Researcher: The target is a DUF4240 domain-containing protein from Micromonosporaceae. Its site spans helices and loops, mixing acidic and hydrophobic side chains.

Target sequence: MGEATLSCSAVTVRSVDEYKFWGLIGECRQESGNNTELASRVLFRRLRTLDATGVTEFVRLWERARSRLSSWPVTDAACLLLGPVKEEDLCQIQDWIISYGRTAVERISADPDNLIDLAADAGNARAQWFDEFMTEAHIVVSGAWPLGYDPDGPEDLTGERADLRDPATAHRQFPRLAAFRHDHPERGLPELR

Starting nanobody: QVQLQESGGGLVQAGGSLRLSCTTSGFKSRHGYHSWFRQAPGEEREFVGAISFSEGYLDYADSVKGRFTISRDNAKNTFYLQMNSLKTEDTAVYYCAKADRFKLPNEESDPDYWGQGTQVTVSS

Modeller: All structures and binding changes here come from computation, not measurement. Numbering is sequential along each chain, and each variant is compared with the incumbent, the best design so far.

Researcher: In the binder's CDR3, Arg101 forms a salt bridge with target Asp152 and touches Pro151, while Phe102 touches target Trp145 and Pro151. Does R101I+F102W favour or disfavour binding?

Modeller: It strongly disfavours predicted binding, and no reliable pose emerges. Neither substitution can be blamed separately.

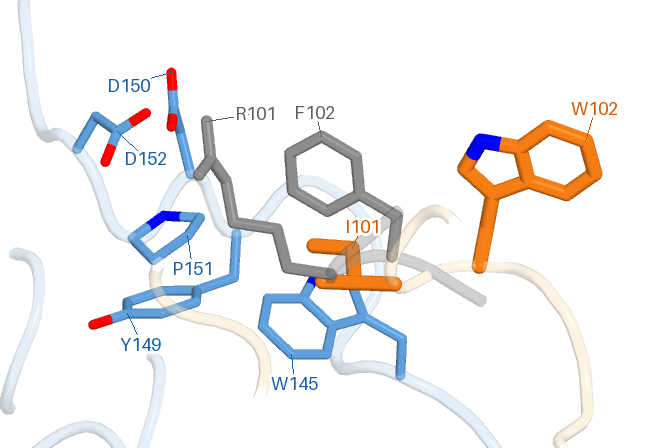
R101I+F102W laid onto the incumbent's pose, with old side chains gray, new ones orange, and target residues, including Trp145, Pro151 and Asp152, blue. Here and below, any dashes link polar atoms that lie close in one sampled model; the description keeps to bonds found in a majority of the models.

Researcher: In CDR1, His31 hydrogen-bonds to target Asp131 and sits against Glu132, Thr135, Trp145 and Pro151. What affinity change is expected for H31I?

Modeller: A large predicted decrease, with the pose uncertain. Isoleucine's side chain cannot hydrogen-bond, and its branched shape probably fits poorly.

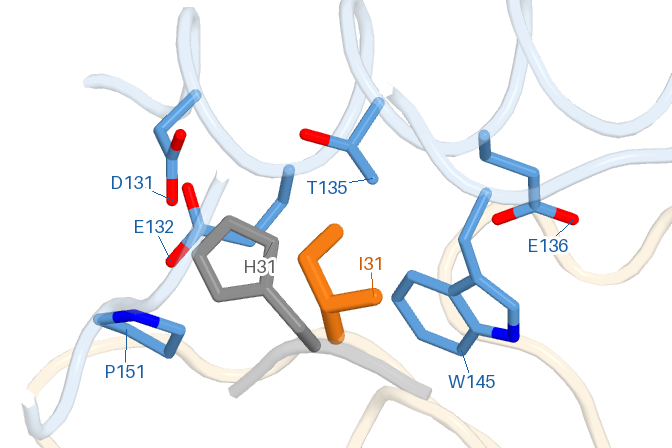
H31I among target Asp131, Glu132, Thr135 and Trp145.

Researcher: In CDR2, Ser52 hydrogen-bonds to target Glu136. True or false: S52D strengthens binding.

Modeller: False; predicted binding gets much weaker. There is no dependable pose, but aspartate would probably repel the glutamate.

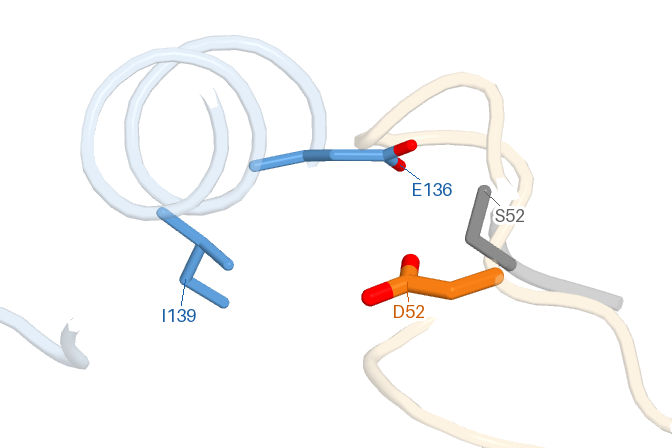
S52D laid onto the incumbent's pose, beside target Glu136 and Ile139.

Researcher: Binder Arg30 lies against target Trp129 and Glu132, next to the His31 bond to target Asp131. Would you expect R30E+H31D to destabilise the complex?

Modeller: Yes, it is likely greatly destabilised. Its contacts are unresolved, though adding acids opposite an acidic patch plausibly causes repulsion.

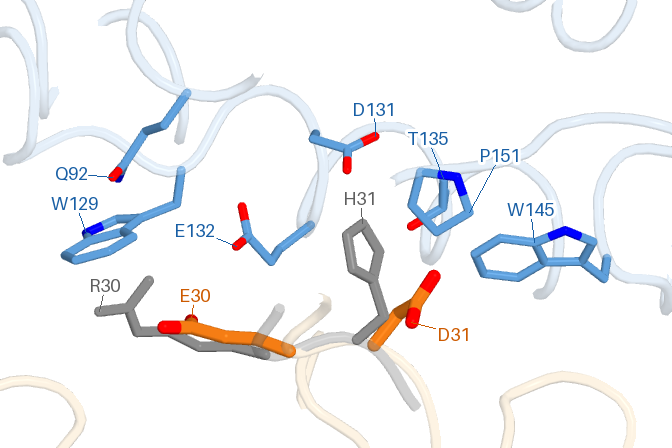
R30E+H31D laid onto the incumbent's pose, near target Trp129, Asp131 and Glu132.

Researcher: Comment on whether H31L, replacing the ring bonded to target Asp131, favours binding.

Modeller: It heavily disfavours predicted binding and leaves the placement in doubt. Hydrophobic bulk seems no substitute for a polar ring.

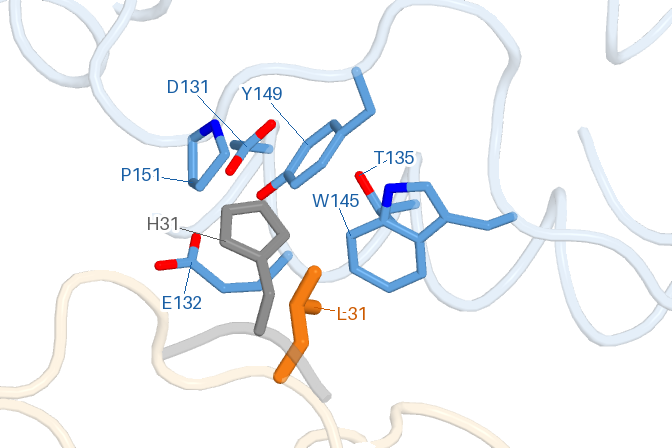
H31L with target Asp131, Thr135, Trp145 and Pro151.

Researcher: Binder Ser54 touches target Phe44 and Phe133, and hydrogen-bonds to Glu136 through both backbone and side chain. What is the expected affinity change for S54R?

Modeller: A steep predicted decrease, without a settled pose. Although its charge complements the site, arginine is probably too large here.

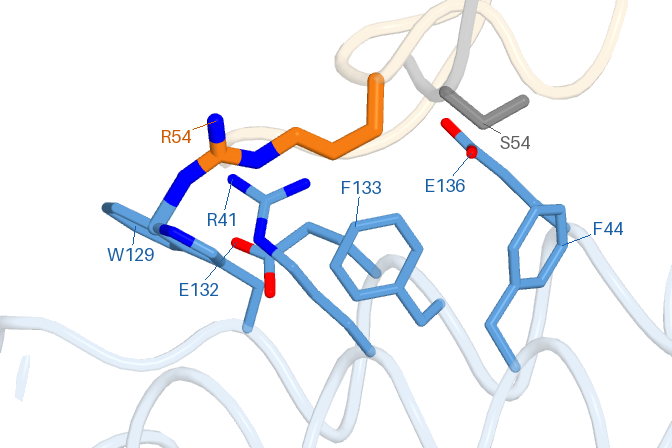
S54R near target Phe44, Phe133 and Glu136.

Researcher: Binder His31 contacts the target's acidic Asp131 and Glu132. True or false: H31R strengthens binding.

Modeller: False; modelled binding is far weaker, with no trustworthy contacts. Positive charge apparently cannot make up for histidine's shape and bonding geometry.

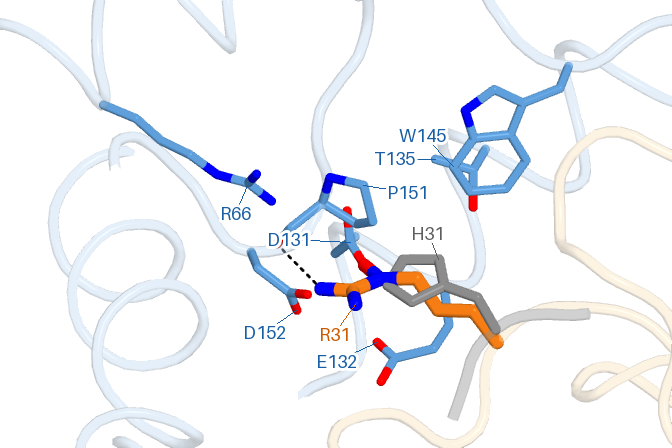
H31R with target Arg66, Asp131, Glu132 and Trp145.

Researcher: Binder Ser54 bonds to target Glu136, and Leu104 in CDR3 touches target Ile139. Would S54L+L104S destabilise the complex?

Modeller: Yes, severely, in the prediction, and the pose is unclear. Losing either the hydroxyl or the hydrophobic contact could contribute.

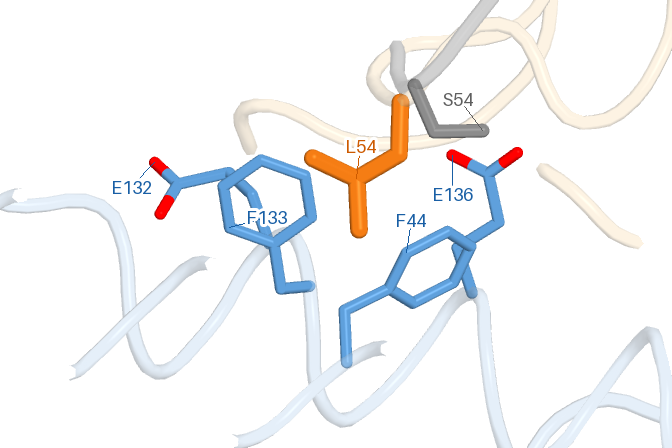
S54L from this pair, laid onto the incumbent's pose near target Phe44, Phe133 and Glu136.

Researcher: Gly56 in CDR2 only grazes target Glu136. Does G56L favour or disfavour binding?

Modeller: It strongly favours predicted binding and becomes the incumbent. Leucine rests against target Phe44 and Val140, probably covering hydrophobic surface that glycine leaves bare. Elsewhere, binder Phe27 meets target Glu88, and binder Lys28 gains a salt bridge to target Asp131, though it also approaches the target's like-charged Arg66.

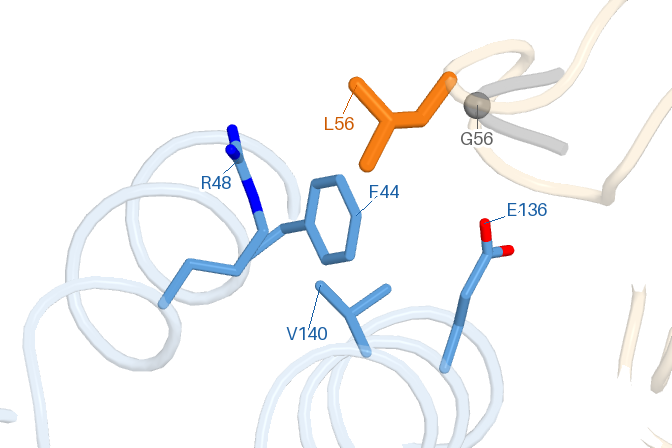
G56L with target Phe44, Arg48, Glu136 and Val140.

Researcher: Besides that bridge, Lys28 touches target Pro151 and Asp152 and bonds to the proline's backbone. Binder Ser52 still bonds to target Glu136. What affinity change is expected for K28R+S52G?

Modeller: A large predicted decrease. The arginine touches Asp152 but bridges to target Glu87 instead, while the glycine hardly reaches Glu136. The lost polar bonds probably outweigh gains elsewhere, such as a bond from binder His31 to target Thr135.

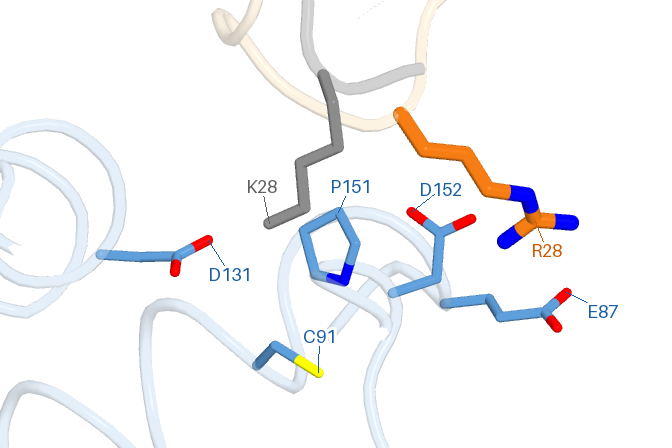
K28R from this pair, with target Glu87, Asp131, Pro151 and Asp152.

Researcher: Binder His31 and Ser54 bond to target Asp131 and Glu136, respectively. True or false: H31N+S54L strengthens binding.

Modeller: False; computed binding falls sharply, and no pose is convincing. Asparagine may mimic histidine poorly, but the leucine alone could account for the loss.

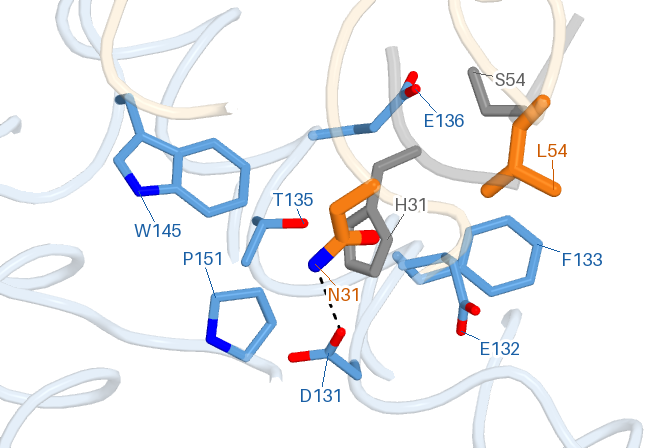
H31N+S54L with target Asp131, Phe133, Glu136 and Trp145.

Researcher: In the incumbent, Leu104 touches target Gly143. Would you expect L104P to destabilise the complex?

Modeller: Yes, the complex is likely destabilised. Proline makes no consistent target contact, perhaps because it lacks leucine's reach or constrains the loop.

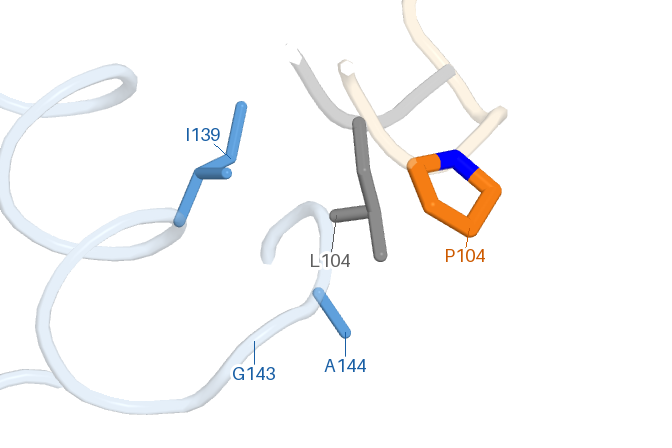
L104P with target Ile139, Gly143 and Ala144.

Researcher: Phe27 in CDR1 touches target Glu88 and Asp152, and binder Phe102 touches target Trp145. Does F27H+F102Y favour or disfavour binding?

Modeller: It favours predicted binding, and both substitutions join G56L in the incumbent. Both rings keep their neighbours, and histidine adds a hydrogen bond to Asp152, although binder Arg30 loses a salt bridge to target Glu132. The new bond may help, but neither substitution is assessed alone.

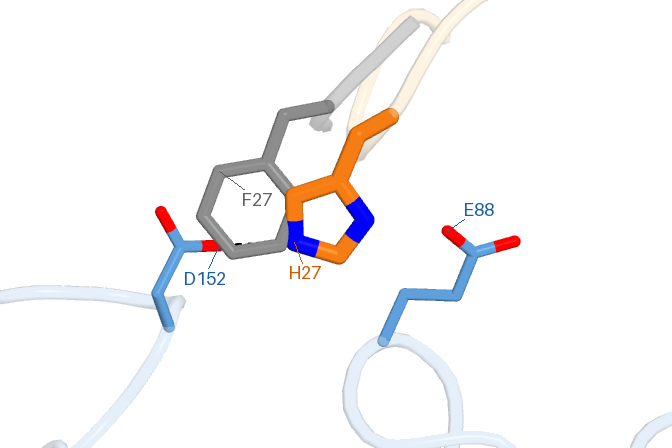
F27H from this pair, beside target Glu88 and Asp152.

Researcher: Binder Ser52 retains its bond to target Glu136. What is the expected affinity change for S52G alone?

Modeller: A large predicted decrease. Glycine scarcely contacts the glutamate. Taken with S52D, this suggests that the hydrogen bond donated by serine matters.

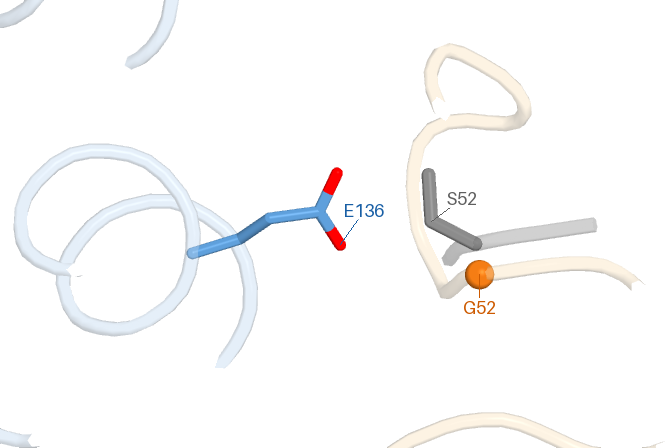
S52G beside target Glu136.

Researcher: Binder Arg101 now touches target Trp145 and Pro151 while bridging to Asp152. True or false: R101Y strengthens binding.

Modeller: True, predicted binding improves, and the incumbent takes on R101Y. Tyrosine keeps the Trp145 and Pro151 contacts, which plausibly suit an aromatic ring. Its lack of a salt bridge may be offset by binder Lys28, which switches from target Asp131 to Asp152 and moves clear of Arg66.

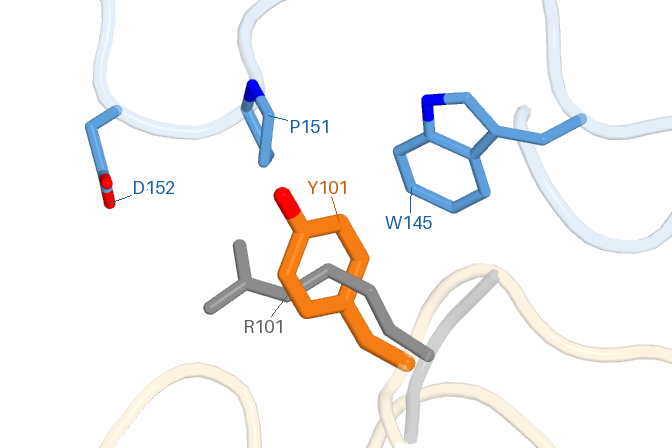
R101Y with target Trp145, Pro151 and Asp152.

Researcher: Binder Ser54 still touches target Phe44 and Phe133 and bonds to Glu136. Would S54L alone destabilise the complex?

Modeller: Yes, it is likely much less stable. Leucine touches target Glu132, Phe133 and Glu136, but the hydrogen bonds and the Phe44 contact disappear. As with arginine, bulk seems a poor exchange for a small hydroxyl.

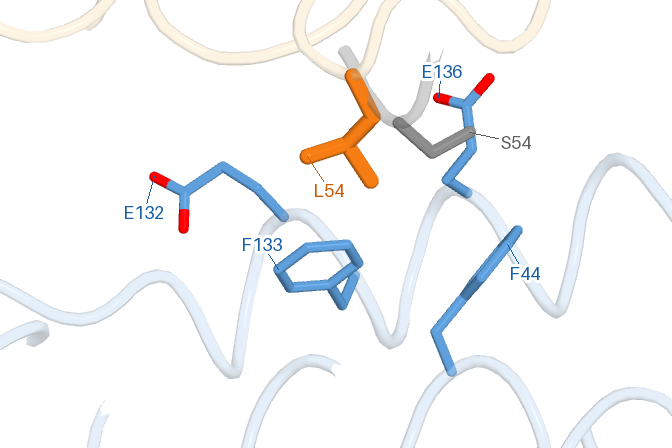
S54L with target Phe44, Glu132, Phe133 and Glu136.

Researcher: Which design is best overall?

Modeller: The one carrying F27H+G56L+R101Y+F102Y, which has a confidently modelled interface and is predicted to bind far better than the start.

Its sequence: QVQLQESGGGLVQAGGSLRLSCTTSGHKSRHGYHSWFRQAPGEEREFVGAISFSELYLDYADSVKGRFTISRDNAKNTFYLQMNSLKTEDTAVYYCAKADYYKLPNEESDPDYWGQGTQVTVSS

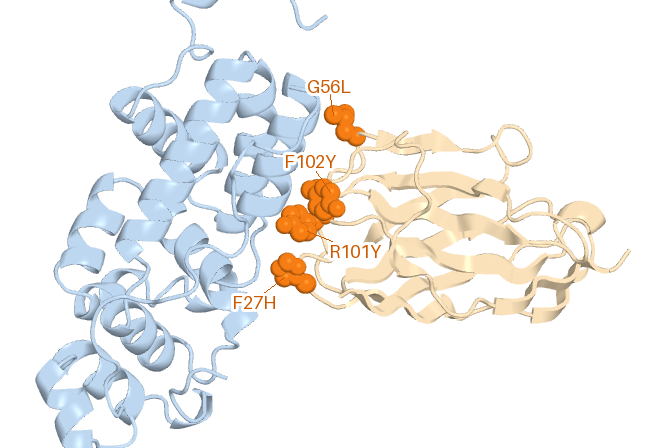
The whole final complex, with the target pale blue, the binder pale orange, and side chains that differ from the start as orange spheres.

Researcher: What does this target want from a binder?

Modeller: The predictions favour compact hydrogen-bond donors facing its helical acids: binder His31 for target Asp131, and binder Ser52 and Ser54 for target Glu136.

Around these, they favour hydrophobic cover. Binder Phe53 meets target Trp129 and Phe133, binder Leu56 covers target Phe44 and Val140, and binder Leu104 reaches target Ile139, Gly143 and Ala144. The binder's aromatic Tyr101 and Tyr102 lie against target Trp145, while its polar His27 and positive Lys28 engage target Asp152.

They disfavour acids facing the acidic patch, aliphatic residues or arginine at binder position 31, loss of the hydroxyl at 52, bulk at 54 and proline at 104. Even on this acidic surface, fit appears to matter more than added positive charge.